# Recognition of a tautomerase by a helical minibinder

The target was a tautomerase from Pseudomonadota, possibly a single domain of the full protein.

Target sequence: MIVIYGIKEHLNPIKAQLSEVIHGCMQAVLGMPEDKRAHRFIPMDAEDFYYPGGRTPAYTAIEINMMQGRAPETQKALIKELFNRIESVVGISPVDIEVTIKEQPAHCWGFRGMTGDEARDLKYSVNV

The site lay mostly on loops. There the target offered nonpolar surface at M32, P33, M67, W109 and F111, interspersed with the charges of D35, K36, R70 and R112, and extended through R120 to a tail bearing L122, K123 and Y124.

The binder had 63 residues and three helices, and started as: SKAELSEEDFQKYLEKFLMFVMDGGGDPSESDVEQIASILEEDTGNPELAEQFAEFLREAFLR

Backbone model:
């Protein structure tokens, strides 16, 4: 699940395109299914959004929440692909992009009233 | 007789399935099942084994 922050006047016009590019990176690097897009855009008033000097109002922060288990080289490839495709397709320079990956183990995830580690335990009774 | 997944391979592909589910918003879908089945078929060259694993995932997570 991905959270995207930016100044509303800059983020809102491009959010559909930006979401498509971000998911394209998730597909290319992680093999995510096309319809498995979990993106939350948080457009902010400029007075609430501080960014480093030498940047522009197009500054965009991307927070990637992932289940633990992918190799570090895969995560680094995802970050680099994001910088490349966001610049080439959306036109936002890498100096205006902030990316962080937050990993959580399976027991930190919940869906359909269960935890992610409980979902793994379902295999005990079944042979394929 | 057909090849079966080892316990290690079963765990491996189940973990991959859950990564797609969790990273994609936590709701298991047919798309998650189809993606894992495609990967398993590509890795093993065994479409029947891939379909058997897909049916396990549908029964366990989509019902």
């Amino acid at each position: 699940m991905i959270v995207i922050y930016g100044i509303k006047e800059h983020l809102n016009p491009i959010k559909a395109q930006l979401s498509e590019v971000i998911h394209g990176c998730m597909q290319a690097v992680l093999g995510m299914p096309e319809d498995k897009r979990a993106h939350r855009f948080i457009p902010m008033d400029a007075e609430d959004f501080y960014y480093p000097g030498g940047r522009t109002p197009a500054y965009t922060a991307i927070e990637i929440n992932m289940m633990q288990g992918r190799a570090p080289e895969t995560q680094k490839a995802l970050i680099k692909e994001l910088f490349n495709r966001i610049e080439s397709v959306v036109g936002i320079s890498p100096v205006d992009i902030e990316v962080t990956i937050k990993e959580q183990p399976a027991h930190c995830w919940g869906f359909r009233g269960m935890t992610g580690d409980e979902a793994r335990d379902l295999k005990y009774s079944v042979n394929v | 007789s057909k090849a079966e997944l080892s316990e290690e391979d079963f765990q491996k592909y189940l973990e991959k399935f859950l990564m797609f589910v969790m990273d994609g918003g936590g709701d298991p879908s047919e798309s998650d099942v189809e993606q894992i089945a495609s990967i398993l078929e590509e890795d093993t060259g065994n479409p029947e084994l891939a379909e058997q694993f897909a049916e396990f995932l549908r029964e366990a997570f989509l019902r």

Its first helix supplied much of the interface, the following loop and second helix met the target around P33, K36 and R112, and the third helix reached target A119 and L122. Each trial altered the template, meaning the best design so far. All structures and binding effects were computed, and would need experiments to confirm them. Residues below are the binder's unless assigned to the target.

Trial 1. Predicted binding by the M19D/F20M/P28Y variant fell far behind that of the template. M19 had rested on target G69 and R70, F20 on target G31, M32 and P33, and P28 on target F111 and R112. The variant could not be placed reliably, perhaps because three packing sites were disturbed at once.

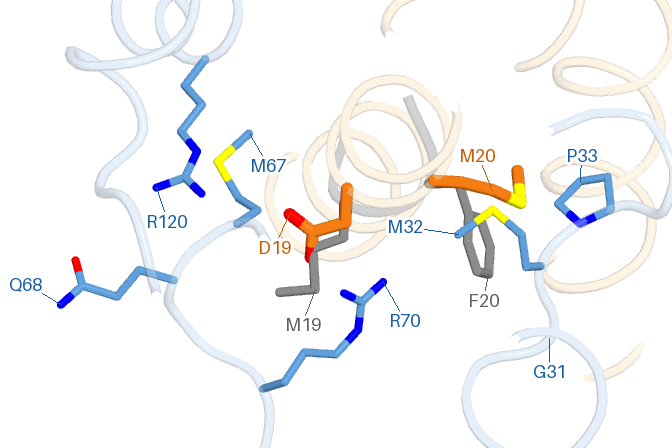
F20M and M19D near target M32, P33, M67 and R70, with old side chains gray, new ones orange and target residues blue. Here and below, any dashes link polar atoms that lie close in one sampled model; the text goes by what most predictions agree on, which may be fewer bonds.

Trial 2. For D27Q/P28Q/R63Q, modelled binding deteriorated. Target R112 lost its salt bridge to D27 and its hydrogen bond to the backbone at position 28, while gaining one to the backbone of Q63. New packing by V21 and F56 apparently did not compensate, although no single loss could be blamed.

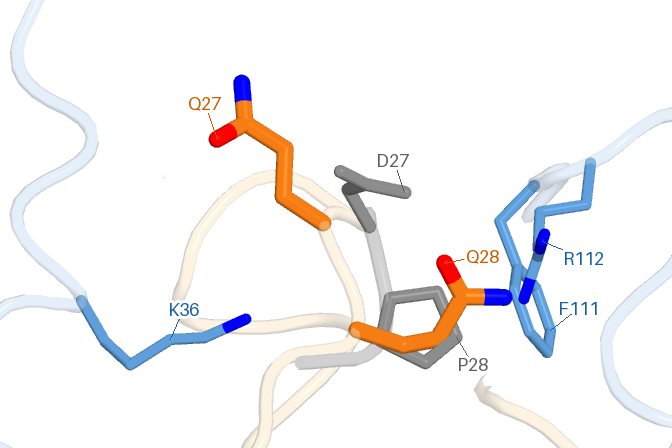
P28Q and D27Q beside target K36, F111 and R112.

Trial 3. With M19D/V21W/G24Y applied, expected binding was greatly reduced. V21 and G24 had only grazed the target near K36, and no dependable complex emerged. Glycine lets a helix approach a surface closely, so large rings may have crowded it; the charge introduced at position 19 was another possible cause.

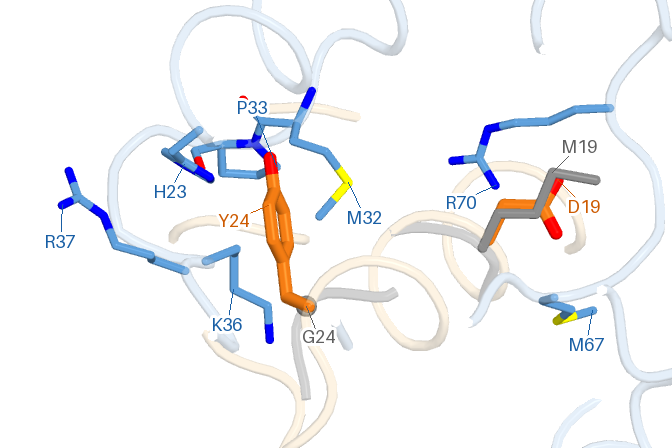
G24Y and M19D, overlaid on the template's pose, near target M32, K36, R37, M67 and R70.

Trial 4. Once S31A/D32S was introduced, the binder was predicted to hold the target more loosely. S31 had hydrogen-bonded to target D35, and D32 had formed a salt bridge with target K36. Alanine lacks the hydroxyl and serine the charge, suggesting that this polar pairing mattered, though the variant's placement was uncertain.

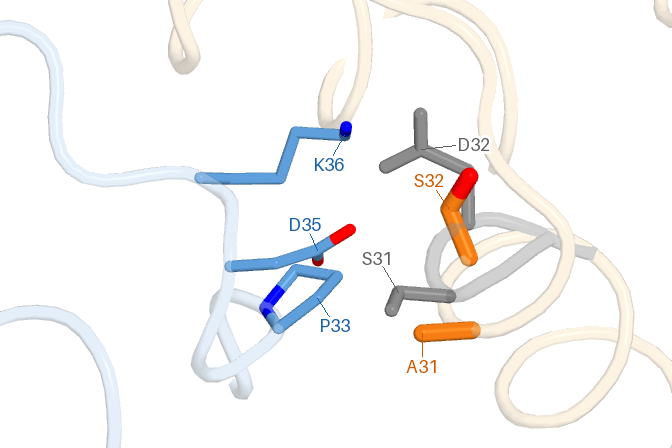
D32S and S31A beside target P33, D35 and K36.

Trial 5. Computed binding by the G26P/D27W/S29M variant surpassed that of the template. W27 gave up the salt bridge to target R112, but kept the backbone hydrogen bond to target K36 and settled against target A38. M29 lay along target D35 and K36, and the backbones of V21 and G25 gained hydrogen bonds to that lysine. Added packing, perhaps with a loop stiffened by proline, seemed to outweigh the lost ion pair. This variant became the template.

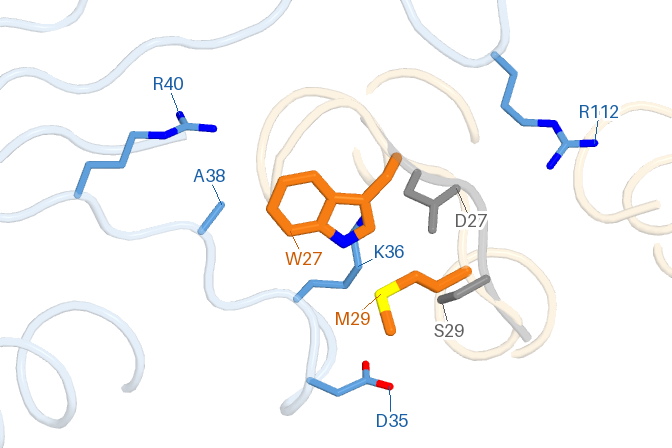
D27W and S29M among target D35, K36, A38 and R112.

Trial 6. For G25L/S31T/Q52Y, predicted binding deteriorated sharply. The G25 backbone had bonded to target K36 and S31 to target D35, whereas Q52 only brushed target Y124. No reliable arrangement was found. Leucine may have disfavored a loop shape open to glycine, or threonine's extra methyl may have fitted poorly.

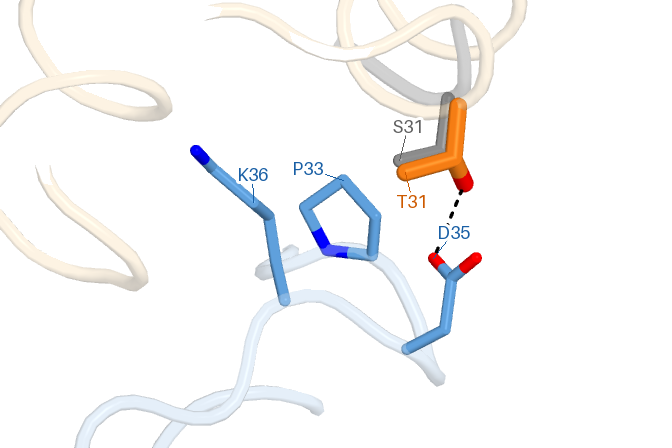
S31T beside target P33, D35 and K36.

Trial 7. With E4V/F61L/L62K applied, modelled binding was reduced. Positions 4 and 62 remained marginal. L61 retained contact with target F111 and the backbone hydrogen bond to target R112, but no longer reached target A119 and L122. The larger aromatic ring probably spanned this patch better.

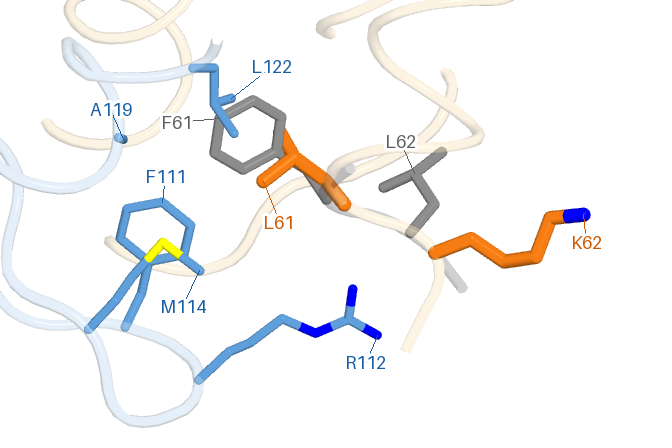
F61L and L62K near target F111, R112, A119 and L122.

Trial 8. Once M19V/P28V was introduced, the binder was expected to bind far more loosely. V19 added contact with target M67, while V28 kept target F111 but lost target R112. Elsewhere, hydrogen bonds disappeared between D23 and the target M67 backbone, and between G25 and target K36. A β-branched valine within the first helix may have shifted its seating.

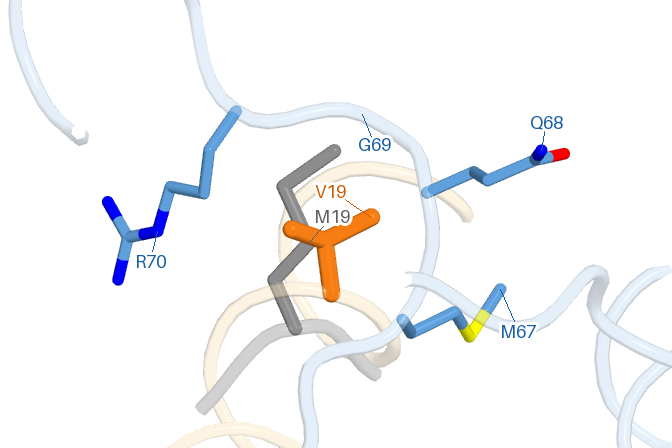
M19V beside target M67, Q68, G69 and R70.

Trial 9. Predicted binding by the E15W/S31K variant trailed that of the template by a wide margin. E15 had lain at the edge of contact with target M67, Q68 and R120, and S31 had bonded to target D35. The new contacts could not be established. Either larger side chain may have been hard to accommodate, even with lysine's charge complementing the aspartate.

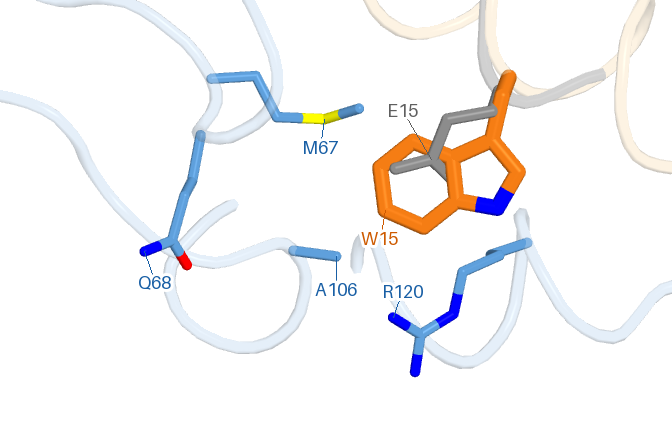
E15W near target M67, Q68 and R120.

Trial 10. For F10M/V21Y/P28M, computed binding worsened greatly. F10 had covered target L122, K123 and Y124, the V21 backbone had bonded to target K36, and P28 had leaned on target F111 and R112. Without a trustworthy model of the complex, the cause remained unresolved.

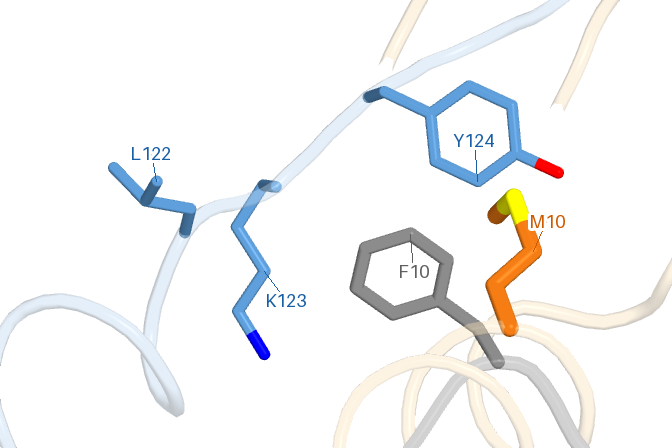
F10M beside target L122, K123 and Y124.

Trial 11. With F20W/P26S/M29S applied, expected binding was diminished. W20 exchanged target G31 for target P33, and S29 replaced methionine's packing with a hydrogen bond to target D35. The backbone bonds from V21 and G25 to target K36 vanished, and D32 came close to the like charge of target D35. These changes plausibly undid part of the gain from trial 5.

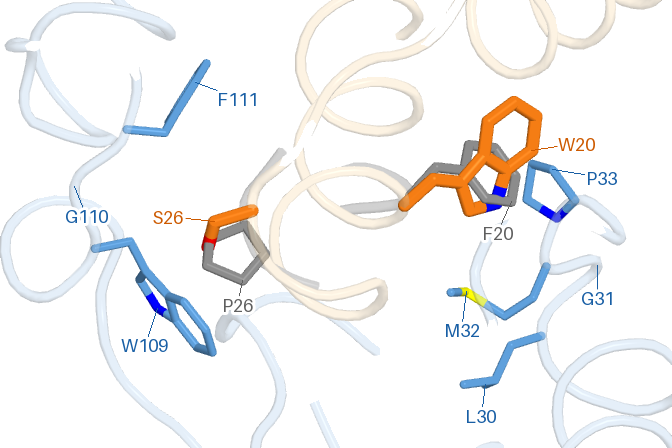
F20W and P26S near target G31, M32, P33, W109 and F111.

Trial 12. Once E4R/Q35V/F56W was introduced, the binder was predicted to hold the target more tightly. R4 now lay against target Y124, and W56 contacted target L122 and Y124, where phenylalanine had met target K123 and Y124. V35 stayed on target P33 without glutamine's hydrogen bond to target G31. Better coverage of the target's tail was a likely explanation, though no edit was isolated. All three were carried forward.

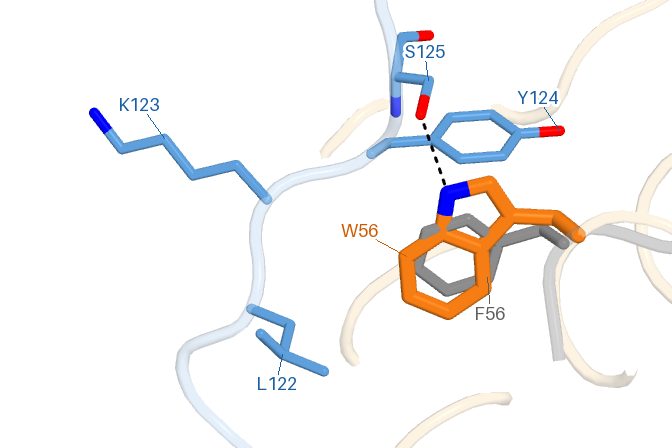
F56W beside target L122, K123, Y124 and S125.

Trial 13. Modelled binding by the G24E/S31A/W56F variant fell far short of the template's. The edits put a charged side chain where glycine had skimmed target M32, K36, R37 and A38, removed the hydroxyl bonded to target D35, and shrank the ring on the target's tail. Any could have contributed, and the variant found no well-defined placement.

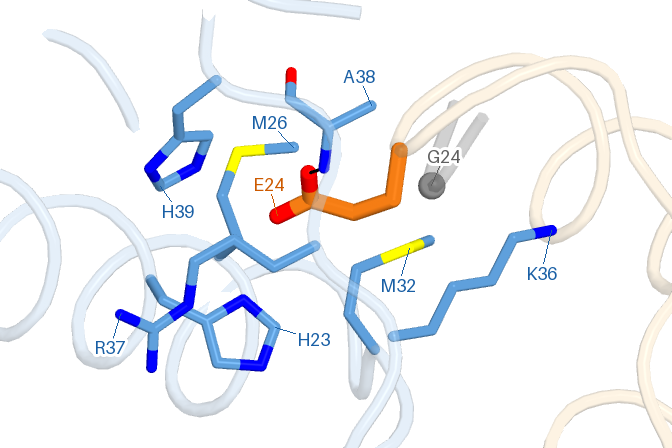
G24E among target M32, K36, R37 and A38.

Trial 14. For K16Q/M19F, predicted binding persisted essentially unchanged. Position 16 made no lasting contact in either form. F19 extended methionine's footprint to target M67 and Q68, and W56 reached target S125, but L18 lost target F111. Gains and losses may have cancelled, and the template was retained.

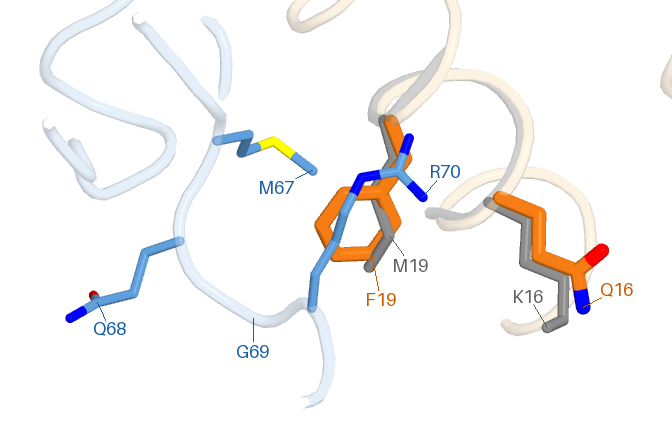
M19F and K16Q with target M67, Q68, G69 and R70.

Trial 15. With M19F/P28V applied, computed binding was enhanced. F19 again spanned target M67 through R70, and V28 preserved contact with target F111 and R112. E15 formed a salt bridge with target R120, V21 met target F111 and M22 met target G116, although F10 and L18 lost some packing. Since each edit had appeared before without an overall gain, the benefit seemed to depend on context. Both entered the template.

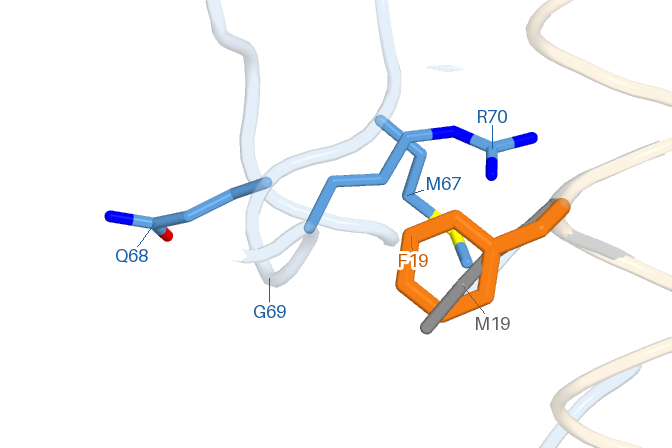
M19F beside target M67, Q68, G69 and R70.

Trial 16. Once R4A/F19S/M22I was introduced, the binder was expected to bind much more loosely. S19 scarcely reached the target segment that phenylalanine had covered, and I22 kept target M67, W109 and F111 but lost target G116. Position 4 was peripheral before and after. Reduced packing by the first helix was the likeliest cause.

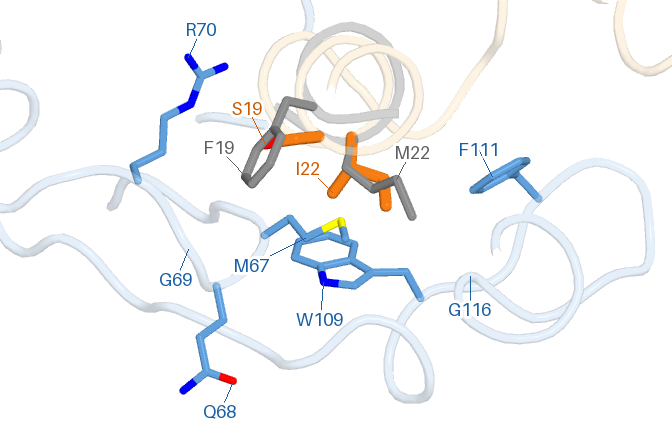
M22I and F19S near target M67, R70, W109, F111 and G116.

The best design was that of trial 15, which carried E4R/M19F/G26P/D27W/P28V/S29M/Q35V/F56W. Its interface was modelled with confidence, and its predicted binding far exceeded that of the starting design.

Final sequence: SKARLSEEDFQKYLEKFLFFVMDGGPWVMESDVEVIASILEEDTGNPELAEQFAEWLREAFLR

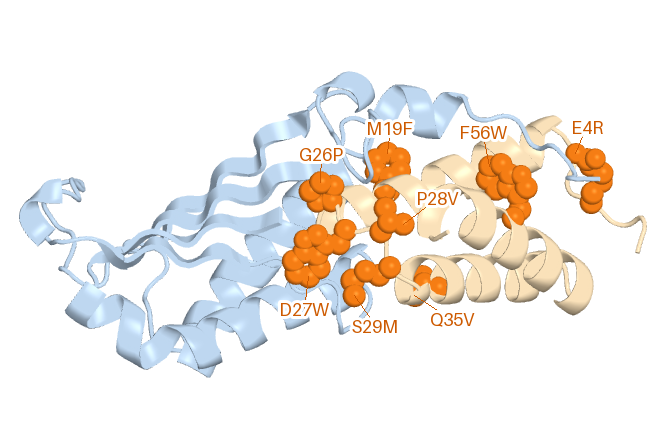
The final complex, with the target pale blue, the binder pale orange and side chains that differ from the start as orange spheres.

The predictions favored broad nonpolar packing around a few polar anchors. Aromatic rings suited position 19 against target M67 through R70, position 20 against target G31 through P33, and position 27 against target K36 through A38, while F10, W56 and F61 covered the target's tail. M22, P26 and V28 gathered around target F111, and M29 lay along target D35 and K36. The anchors were the S31 hydroxyl at target D35, the D32 carboxylate at target K36, and D23, never edited, at target M1, M67 and R70.

The predictions disfavored variants that replaced S31, enlarged G24 or G25, put large rings at position 21 or 28, shrank F61, or placed aspartate, serine or valine at position 19. Because edits always came in groups, these preferences remained inferences. Overall, the models favored added bulk where it could lie across the target's loops, with small residues kept where the chains approached closely.